Residue replacements in a nanobody designed against the oxaloacetate decarboxylase alpha chain

The target sequence, from the oxaloacetate decarboxylase alpha chain, is: MSNKVETLGPVIGAFLKYEATPLTRVAATAAKGTKAGTFVDAPLRDGKKLLALTDEDGGKVLVQPHNCVIDLSLVKAADVNAAASTGGNLEGLKKDGDPYGIVYQGTPQA

The starting nanobody (VHH) sequence is: DVQLQASGGGSVQAGGSLRLSCVASQNLSIFGQLGWYRQVPGSQRERVALILGDFTLYAGSVEGRFTISRDNAKNSIYLQMNNLKPEDSAVYYCRATSERPYWGQGTQVTVSS

Predicted starting complex, target first:
Amino acid sequence: MSNKVETLGPVIGAFLKYEATPLTRVAATAAKGTKAGTFVDAPLRDGKKLLALTDEDGGKVLVQPHNCVIDLSLVKAADVNAAASTGGNLEGLKKDGDPYGIVYQGTPQA
Amino acid sequence: DVQLQASGGGSVQAGGSLRLSCVASQNLSIFGQLGWYRQVPGSQRERVALILGDFTLYAGSVEGRFTISRDNAKNSIYLQMNNLKPEDSAVYYCRATSERPYWGQGTQVTVSS
């Protein structure tokens, strides 16, 4: 059992600005130490990535795969570019999310 | 089963207006997102306007000229297009998204200069 205390609570609201329903949130496998605001692989996404809404806990992070608005203002531009399945840029990431109703907003951090 | 039927396209001179309509076979409340897309031959479909709950979003090229709206009683989604430009010429598709996207058949908009 870890002896350190970590604050995990309100970081979801820093990234997830709207969702049609919380019932579609999914726990996705993530490496130990994965931070909220980084991208992870998620099942059934054809290799496309989703933004972790929480820090990793027990090998999992929370993601919203459907019908949501994600604010990228606290997300690193390098992570956005690496996550895009095509183009290596924000437009590629936006195209990845569009079929699932994921709308990316905000300017990633340099 | 979800079916969407788009209509209201046509030919108009630059500066004119058109109103597109899309009727869903189901209550609109089952969808998390409603929208209009357009496609010019040889290009990918591009997003024009969306409704997500209380949010409405527009492509920069149409902001201030187009308005998306809905009428839940009629299971209908609308796109009011004002001050039309030749570059707005495209096939327009409505989309409604739950766990997956459902598309209407397109309606052609042609804007002549």

Numbering runs sequentially along each chain and follows no antibody scheme. The site has three parts. Target strand residues Tyr18, Val69 and Val103 offer a largely nonpolar surface to the binder's CDR2. Target loops carrying His66, Asn67 and Gly101 face CDR1 and CDR3. Target Asp98, in a helix, meets binder Arg95 and the framework residues Tyr37 and Arg47. All structures here are predicted, and every change in binding is calculated from them rather than measured.

The first variant, Gly53Asp, adds an acidic side chain in CDR2, where the glycine backbone hydrogen-bonds to target Tyr18. Predicted affinity falls relative to the starting design. The variant cannot be placed reliably on the target, so its contacts are unknown, although repulsion from nearby target Glu19 is a possible cause.

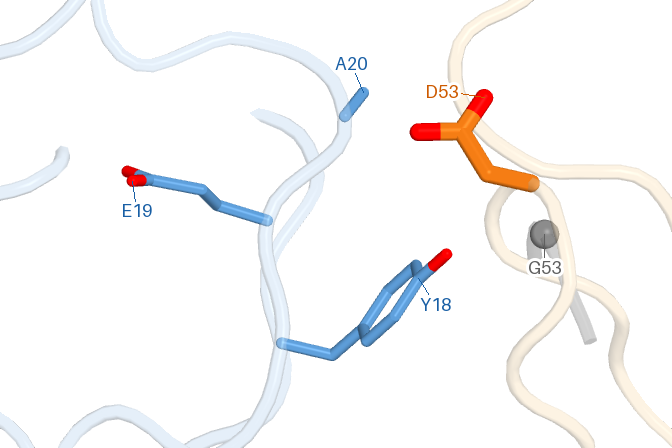
Gly53Asp beside target Tyr18, Glu19 and Ala20, with the old residue gray, the new one orange and target residues blue, as in all close-ups. Only one of the repeated predictions is pictured each time, with dashes for its possible hydrogen bonds; the text goes by what most predictions agree on, which may be fewer bonds.

Arg95Ile replaces a CDR3 arginine that forms a salt bridge with target Asp98 and a hydrogen bond to its backbone. The calculation disfavors the replacement. No dependable binding geometry emerges, plausibly because a hydrocarbon side chain can supply neither interaction.

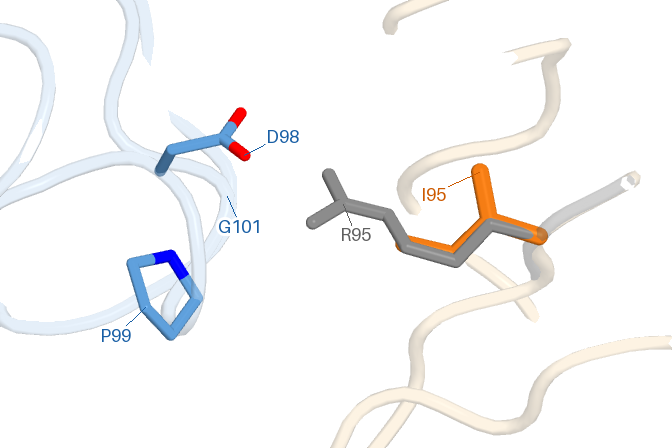
Arg95Ile, superimposed on the earlier design's pose, with target Asp98, Pro99 and Gly101.

Arg95Val puts a smaller branched residue in place of the same partner of target Asp98. This variant is also a poorer predicted binder, and its position on the target is uncertain. The shared result suggests that losing the arginine matters more than the size of its nonpolar substitute.

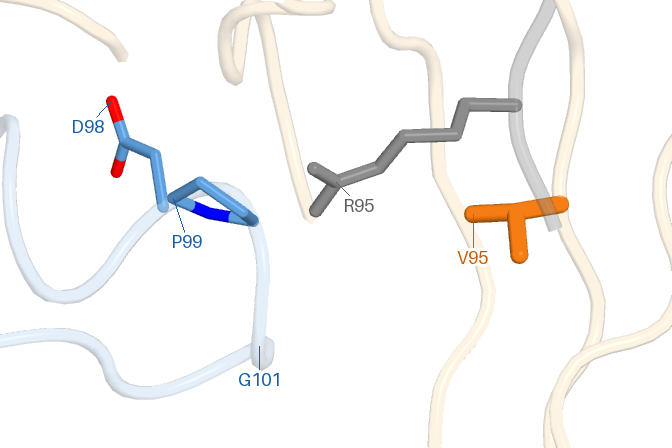
Arg95Val with target Asp98, Pro99 and Gly101.

In CDR1, Gly32Leu adds bulk at a glycine that only grazes target Ala20 and Asn67. The replacement is expected to reduce affinity. The modelled complex is too uncertain to show why; leucine may lack room, or the loop may need the flexibility of glycine.

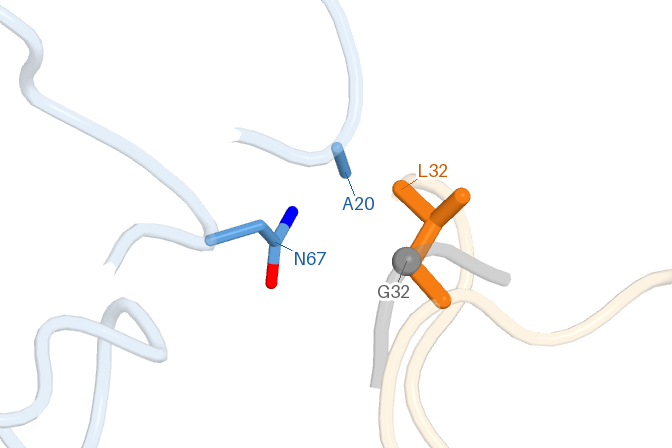
Gly32Leu near target Ala20 and Asn67.

Arg95Gln exchanges the arginine paired with target Asp98 for a polar but neutral residue. Predicted affinity drops, and no reliable interface is found. Glutamine can donate hydrogen bonds, so the three replacements together point to a need for the charge or reach of arginine.

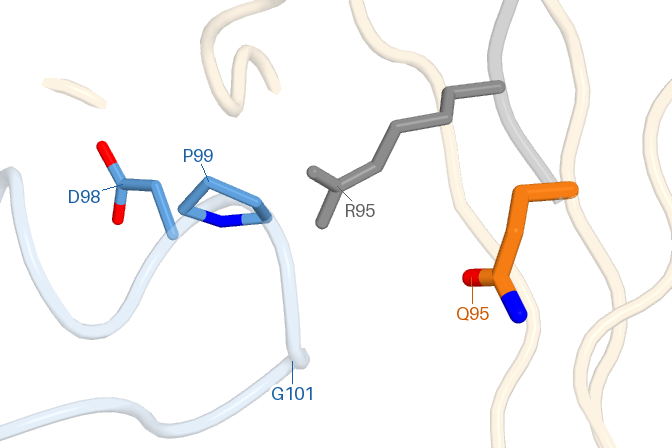
Arg95Gln with target Asp98, Pro99 and Gly101.

Ser98Asp alters a CDR3 residue whose backbone hydrogen-bonds to target Asn67. Predicted affinity is essentially unchanged, and serine is kept. The bond persists with aspartate, and neighboring binder Glu99 comes to rest against target His66. A contact made through the main chain probably depends little on the side chain.

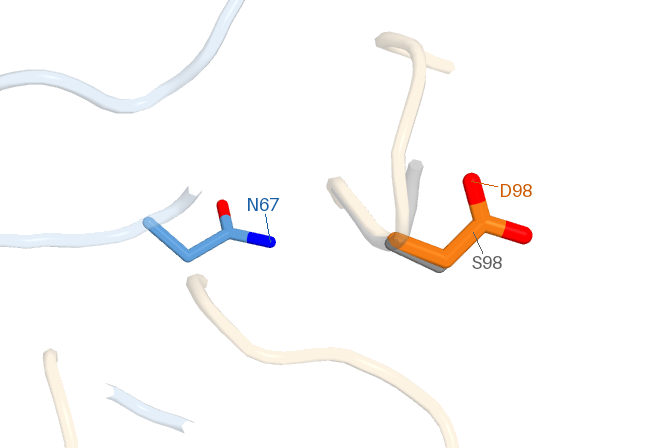
Ser98Asp beside target Asn67.

Leu57Tyr introduces an aromatic ring in CDR2, where leucine lies against target Val103. The variant is disfavored by the calculation, leaving the starting sequence as the best design so far. Its contacts cannot be assigned with confidence, but the longer, more rigid tyrosine may fit poorly against this small nonpolar patch.

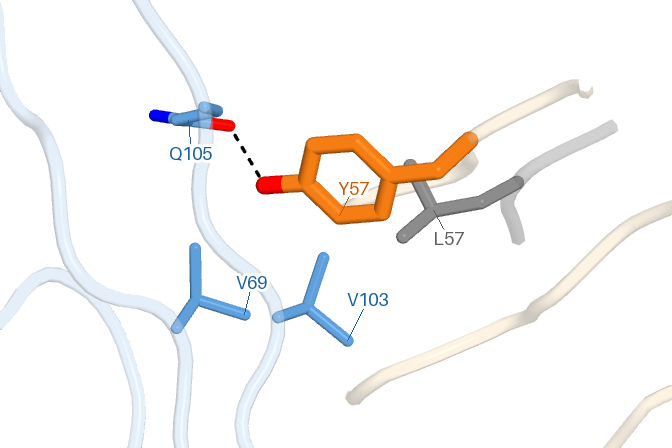
Leu57Tyr with target Val69, Val103 and Gln105.

Gly53His returns to the CDR2 glycine whose backbone bonds to target Tyr18. Predicted affinity rises, and this variant becomes the best design so far. In place of the old bond, histidine hydrogen-bonds to the backbone of target Glu19 and Ala20 and packs against Ala20. Binder Leu52 also gains contact with target Glu19, and binder Phe55 with target Gln105. Unlike aspartate, histidine can donate a side-chain hydrogen bond and brings no negative charge, which may explain their opposite outcomes.

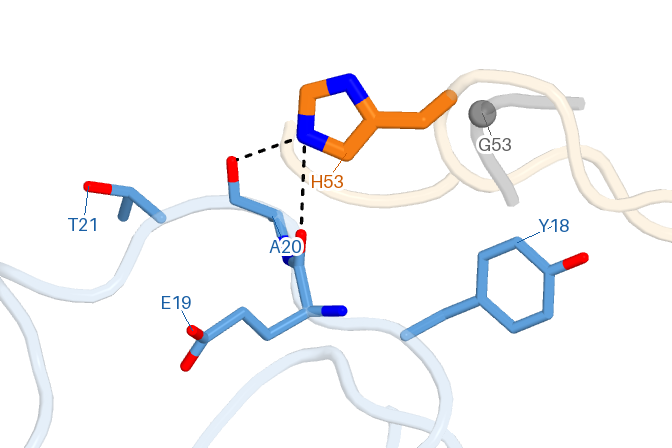
Gly53His with target Tyr18, Glu19, Ala20 and Thr21.

With His53 carried forward, Phe55Trp enlarges the CDR2 ring that sits against target Tyr18, Val69 and Gln105. The result is a much poorer predicted binder. It has no well-defined position on the target, perhaps because the indole is too large for the space that phenylalanine fills.

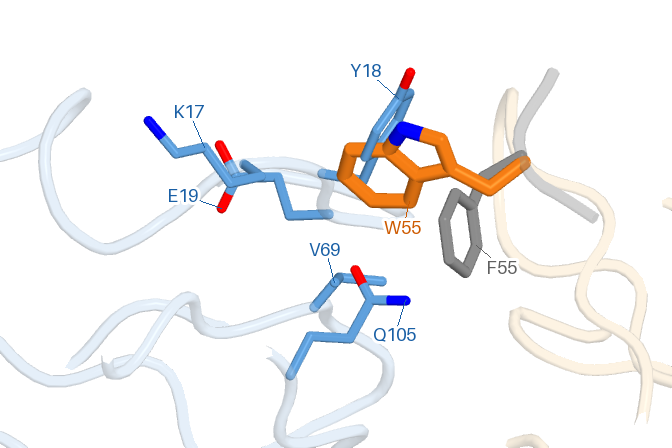
Phe55Trp, superimposed on the earlier design's pose, with target Lys17, Tyr18, Glu19, Val69 and Gln105.

Phe55Met offers a flexible nonpolar chain to the same three target residues. Predicted affinity falls sharply, again without a trustworthy model of the complex. Taken with the tryptophan result, this suggests that the patch needs the size and flat shape of a phenyl ring as well as hydrophobicity.

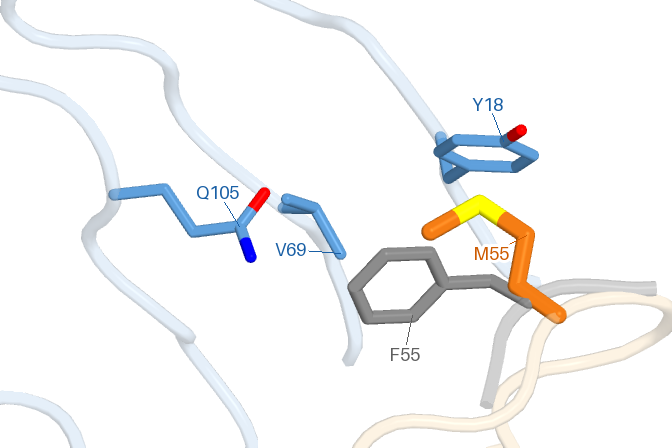
Phe55Met, superimposed on the earlier design's pose, with target Tyr18, Val69 and Gln105.

Phe55Trp/Glu99Ser combines the larger ring at that patch with the replacement of a CDR3 glutamate in marginal contact with target His66. The calculation strongly disfavors the pair and yields no dependable contacts. Tryptophan alone already causes a large predicted loss, so it is the likely cause; serine does not rescue it, and its own effect is unresolved.

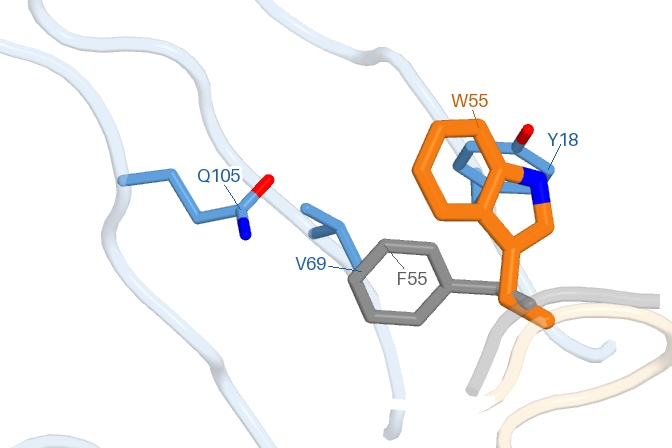
Phe55Trp in the double variant, superimposed on the earlier design's pose, with target Tyr18, Val69 and Gln105.

Glu99Leu changes only that glutamate at the edge of target His66. The replacement is expected to enhance affinity and joins His53 in the best design so far. Leucine packs against the target histidine, which glutamate only brushed. A nonpolar side chain can probably cover the ring without the cost of stripping water from a carboxylate.

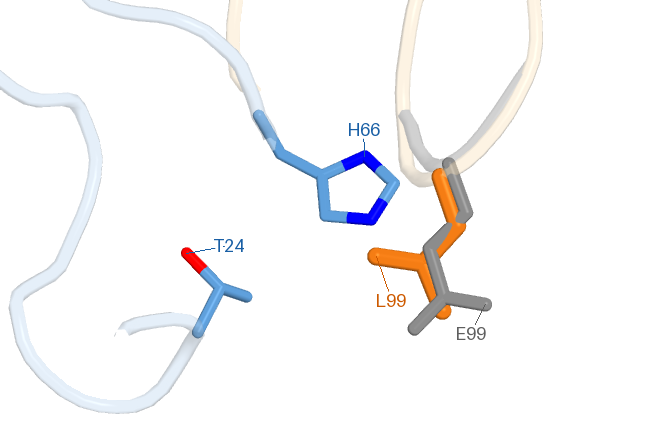
Glu99Leu with target Thr24 and His66.

Thr97His places a ring at a CDR3 position that lightly contacts target Asn67, Pro99, Tyr100 and Gly101. Predicted affinity drops steeply from that of the best design so far. The binding geometry is unresolved, but with target residues already close around threonine, crowding is a reasonable explanation.

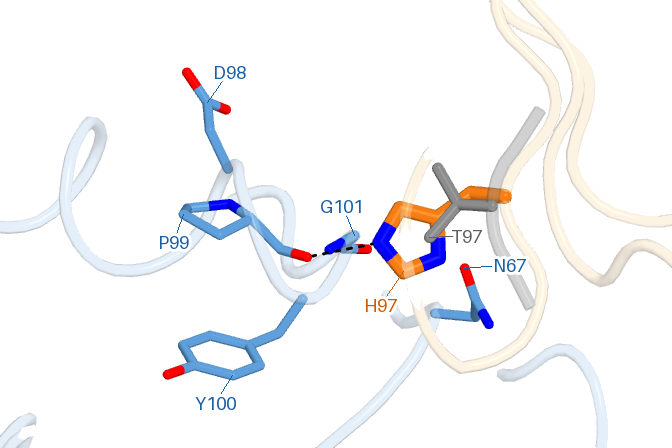
Thr97His with target Asn67, Asp98, Pro99, Tyr100 and Gly101.

Gln33Arg replaces a CDR1 glutamine that rests on target Gly101 and hydrogen-bonds to its backbone. This variant is strongly disfavored by the calculation and cannot be positioned with confidence. Although acidic target Asp98 is nearby, it already pairs with binder Arg47 and Arg95, and another long, charged side chain may be hard to accommodate.

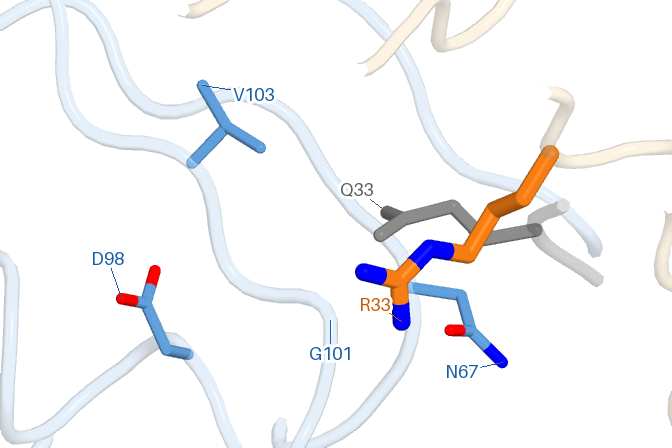
Gln33Arg with target Asn67, Asp98, Gly101 and Val103.

Gln33Asn keeps the amide of the residue facing target Gly101 but shortens the chain by one carbon. It is expected to reduce affinity greatly. Asparagine still hydrogen-bonds to the Gly101 backbone but no longer packs against that residue, suggesting that reach and close packing matter here and that the bond alone is insufficient.

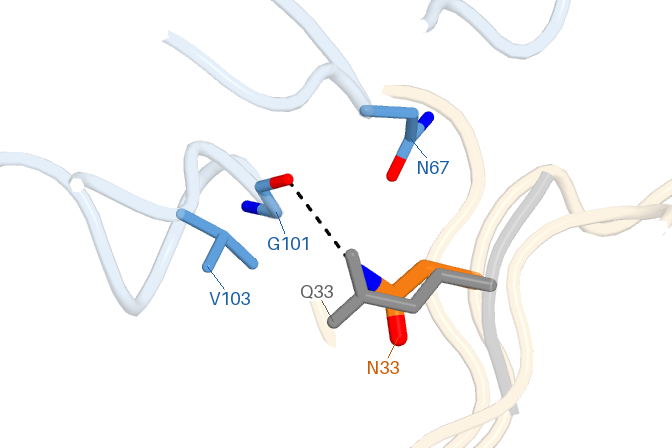
Gln33Asn with target Asn67, Gly101 and Val103.

Gln33Met/Thr97Asn changes both the glutamine on target Gly101 and the threonine loosely surrounded by target Asn67, Pro99, Tyr100 and Gly101. The variant is a better predicted binder, and both replacements enter the best design so far. Met33 gives up the bond to target Gly101, packs against Gly101 and Val103, and bonds through its own backbone to target Asn67. Asn97 hydrogen-bonds to the backbone of target Pro99.

Elsewhere, binder His53 gains further hydrogen bonding to the target Glu19 backbone, and binder Phe55 reaches target Val103. Packing is lost between binder Leu52 and target Asn67, and between binder Pro101 and target Pro99. Methionine plausibly supplies length without charge while asparagine supplies a compact polar group, but neither is tested alone, so the gain belongs to the pair.

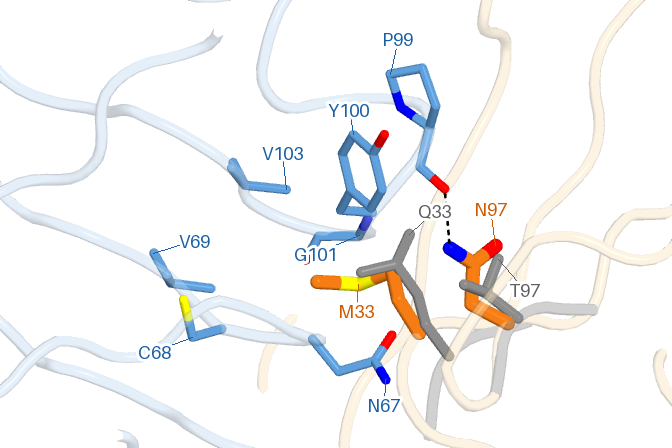
Gln33Met/Thr97Asn with target Asn67, Cys68, Val69, Pro99, Tyr100, Gly101 and Val103.

Asn97Phe swaps the asparagine bonded to target Pro99 for an aromatic residue. Predicted affinity falls by a wide margin. Phenylalanine lies against target Tyr100 and Gly101, and binder Pro101 regains contact with target Pro99, but the hydrogen bond to Pro99 disappears. The recently gained hydrogen bonds of binder Met33 and His53 are also lost, as is the contact of binder Phe55 with target Val103. A ring here seems to disturb the wider interface, consistent with the histidine result.

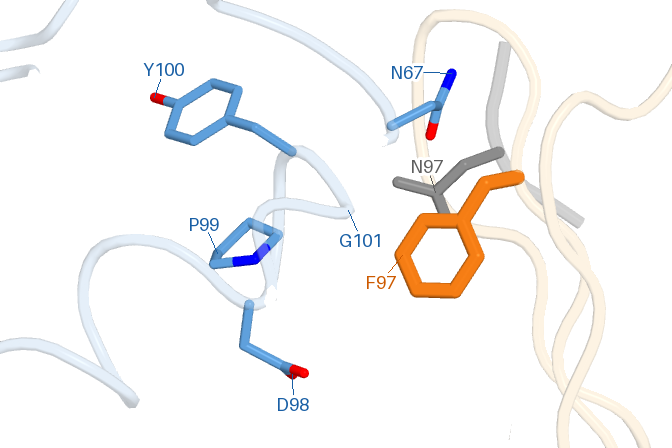
Asn97Phe with target Asn67, Asp98, Pro99, Tyr100 and Gly101.

Asp54Ser removes a negative charge from a CDR2 residue that only skims target Tyr18. The calculation shows no clear preference, so aspartate stays. Serine makes equally slight contact, suggesting that neither side chain contributes much to the interface.

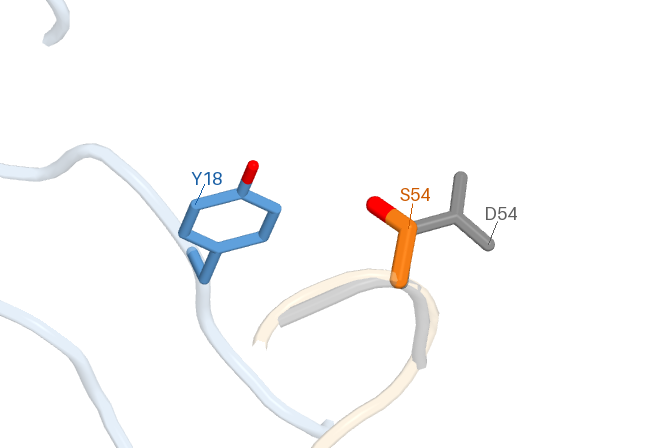
Asp54Ser beside target Tyr18.

The best design overall is Gln33Met/Gly53His/Thr97Asn/Glu99Leu, a far better predicted binder than the starting nanobody, with a confidently modelled interface. Its sequence is: DVQLQASGGGSVQAGGSLRLSCVASQNLSIFGMLGWYRQVPGSQRERVALILHDFTLYAGSVEGRFTISRDNAKNSIYLQMNNLKPEDSAVYYCRANSLRPYWGQGTQVTVSS

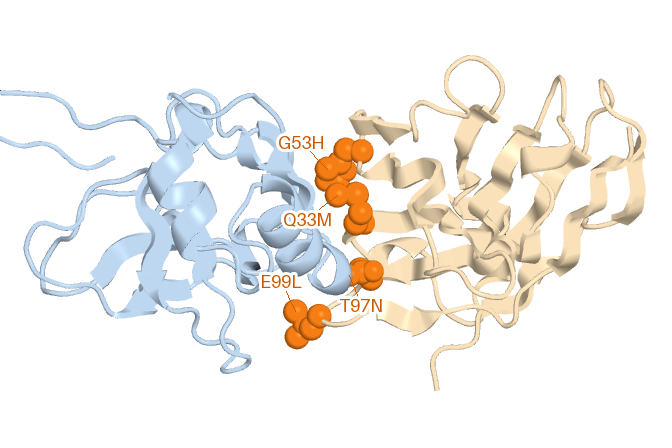
The whole final complex, with the target pale blue, the binder pale orange and side chains that differ from the start as orange spheres.

For this target, the predictions favor a binder that surrounds target Asp98 with Arg95, Arg47 and Tyr37. On the target strands they favor phenylalanine at binder position 55, flanked by Leu52 and by a histidine at 53 that bonds to the backbone of target Glu19 and Ala20. Around target Pro99 and Gly101, the preferred combination is a long, uncharged methionine at binder position 33 with a compact, polar asparagine at 97. A nonpolar leucine at binder position 99 suits target His66, while binder positions 54 and 98 accept either serine or aspartate.

The predictions argue against neutral substitutes for binder Arg95, tryptophan or methionine at 55, aspartate at 53, and arginine or asparagine at 33. They also disfavor added bulk in the form of leucine at 32, tyrosine at 57 or a ring at 97.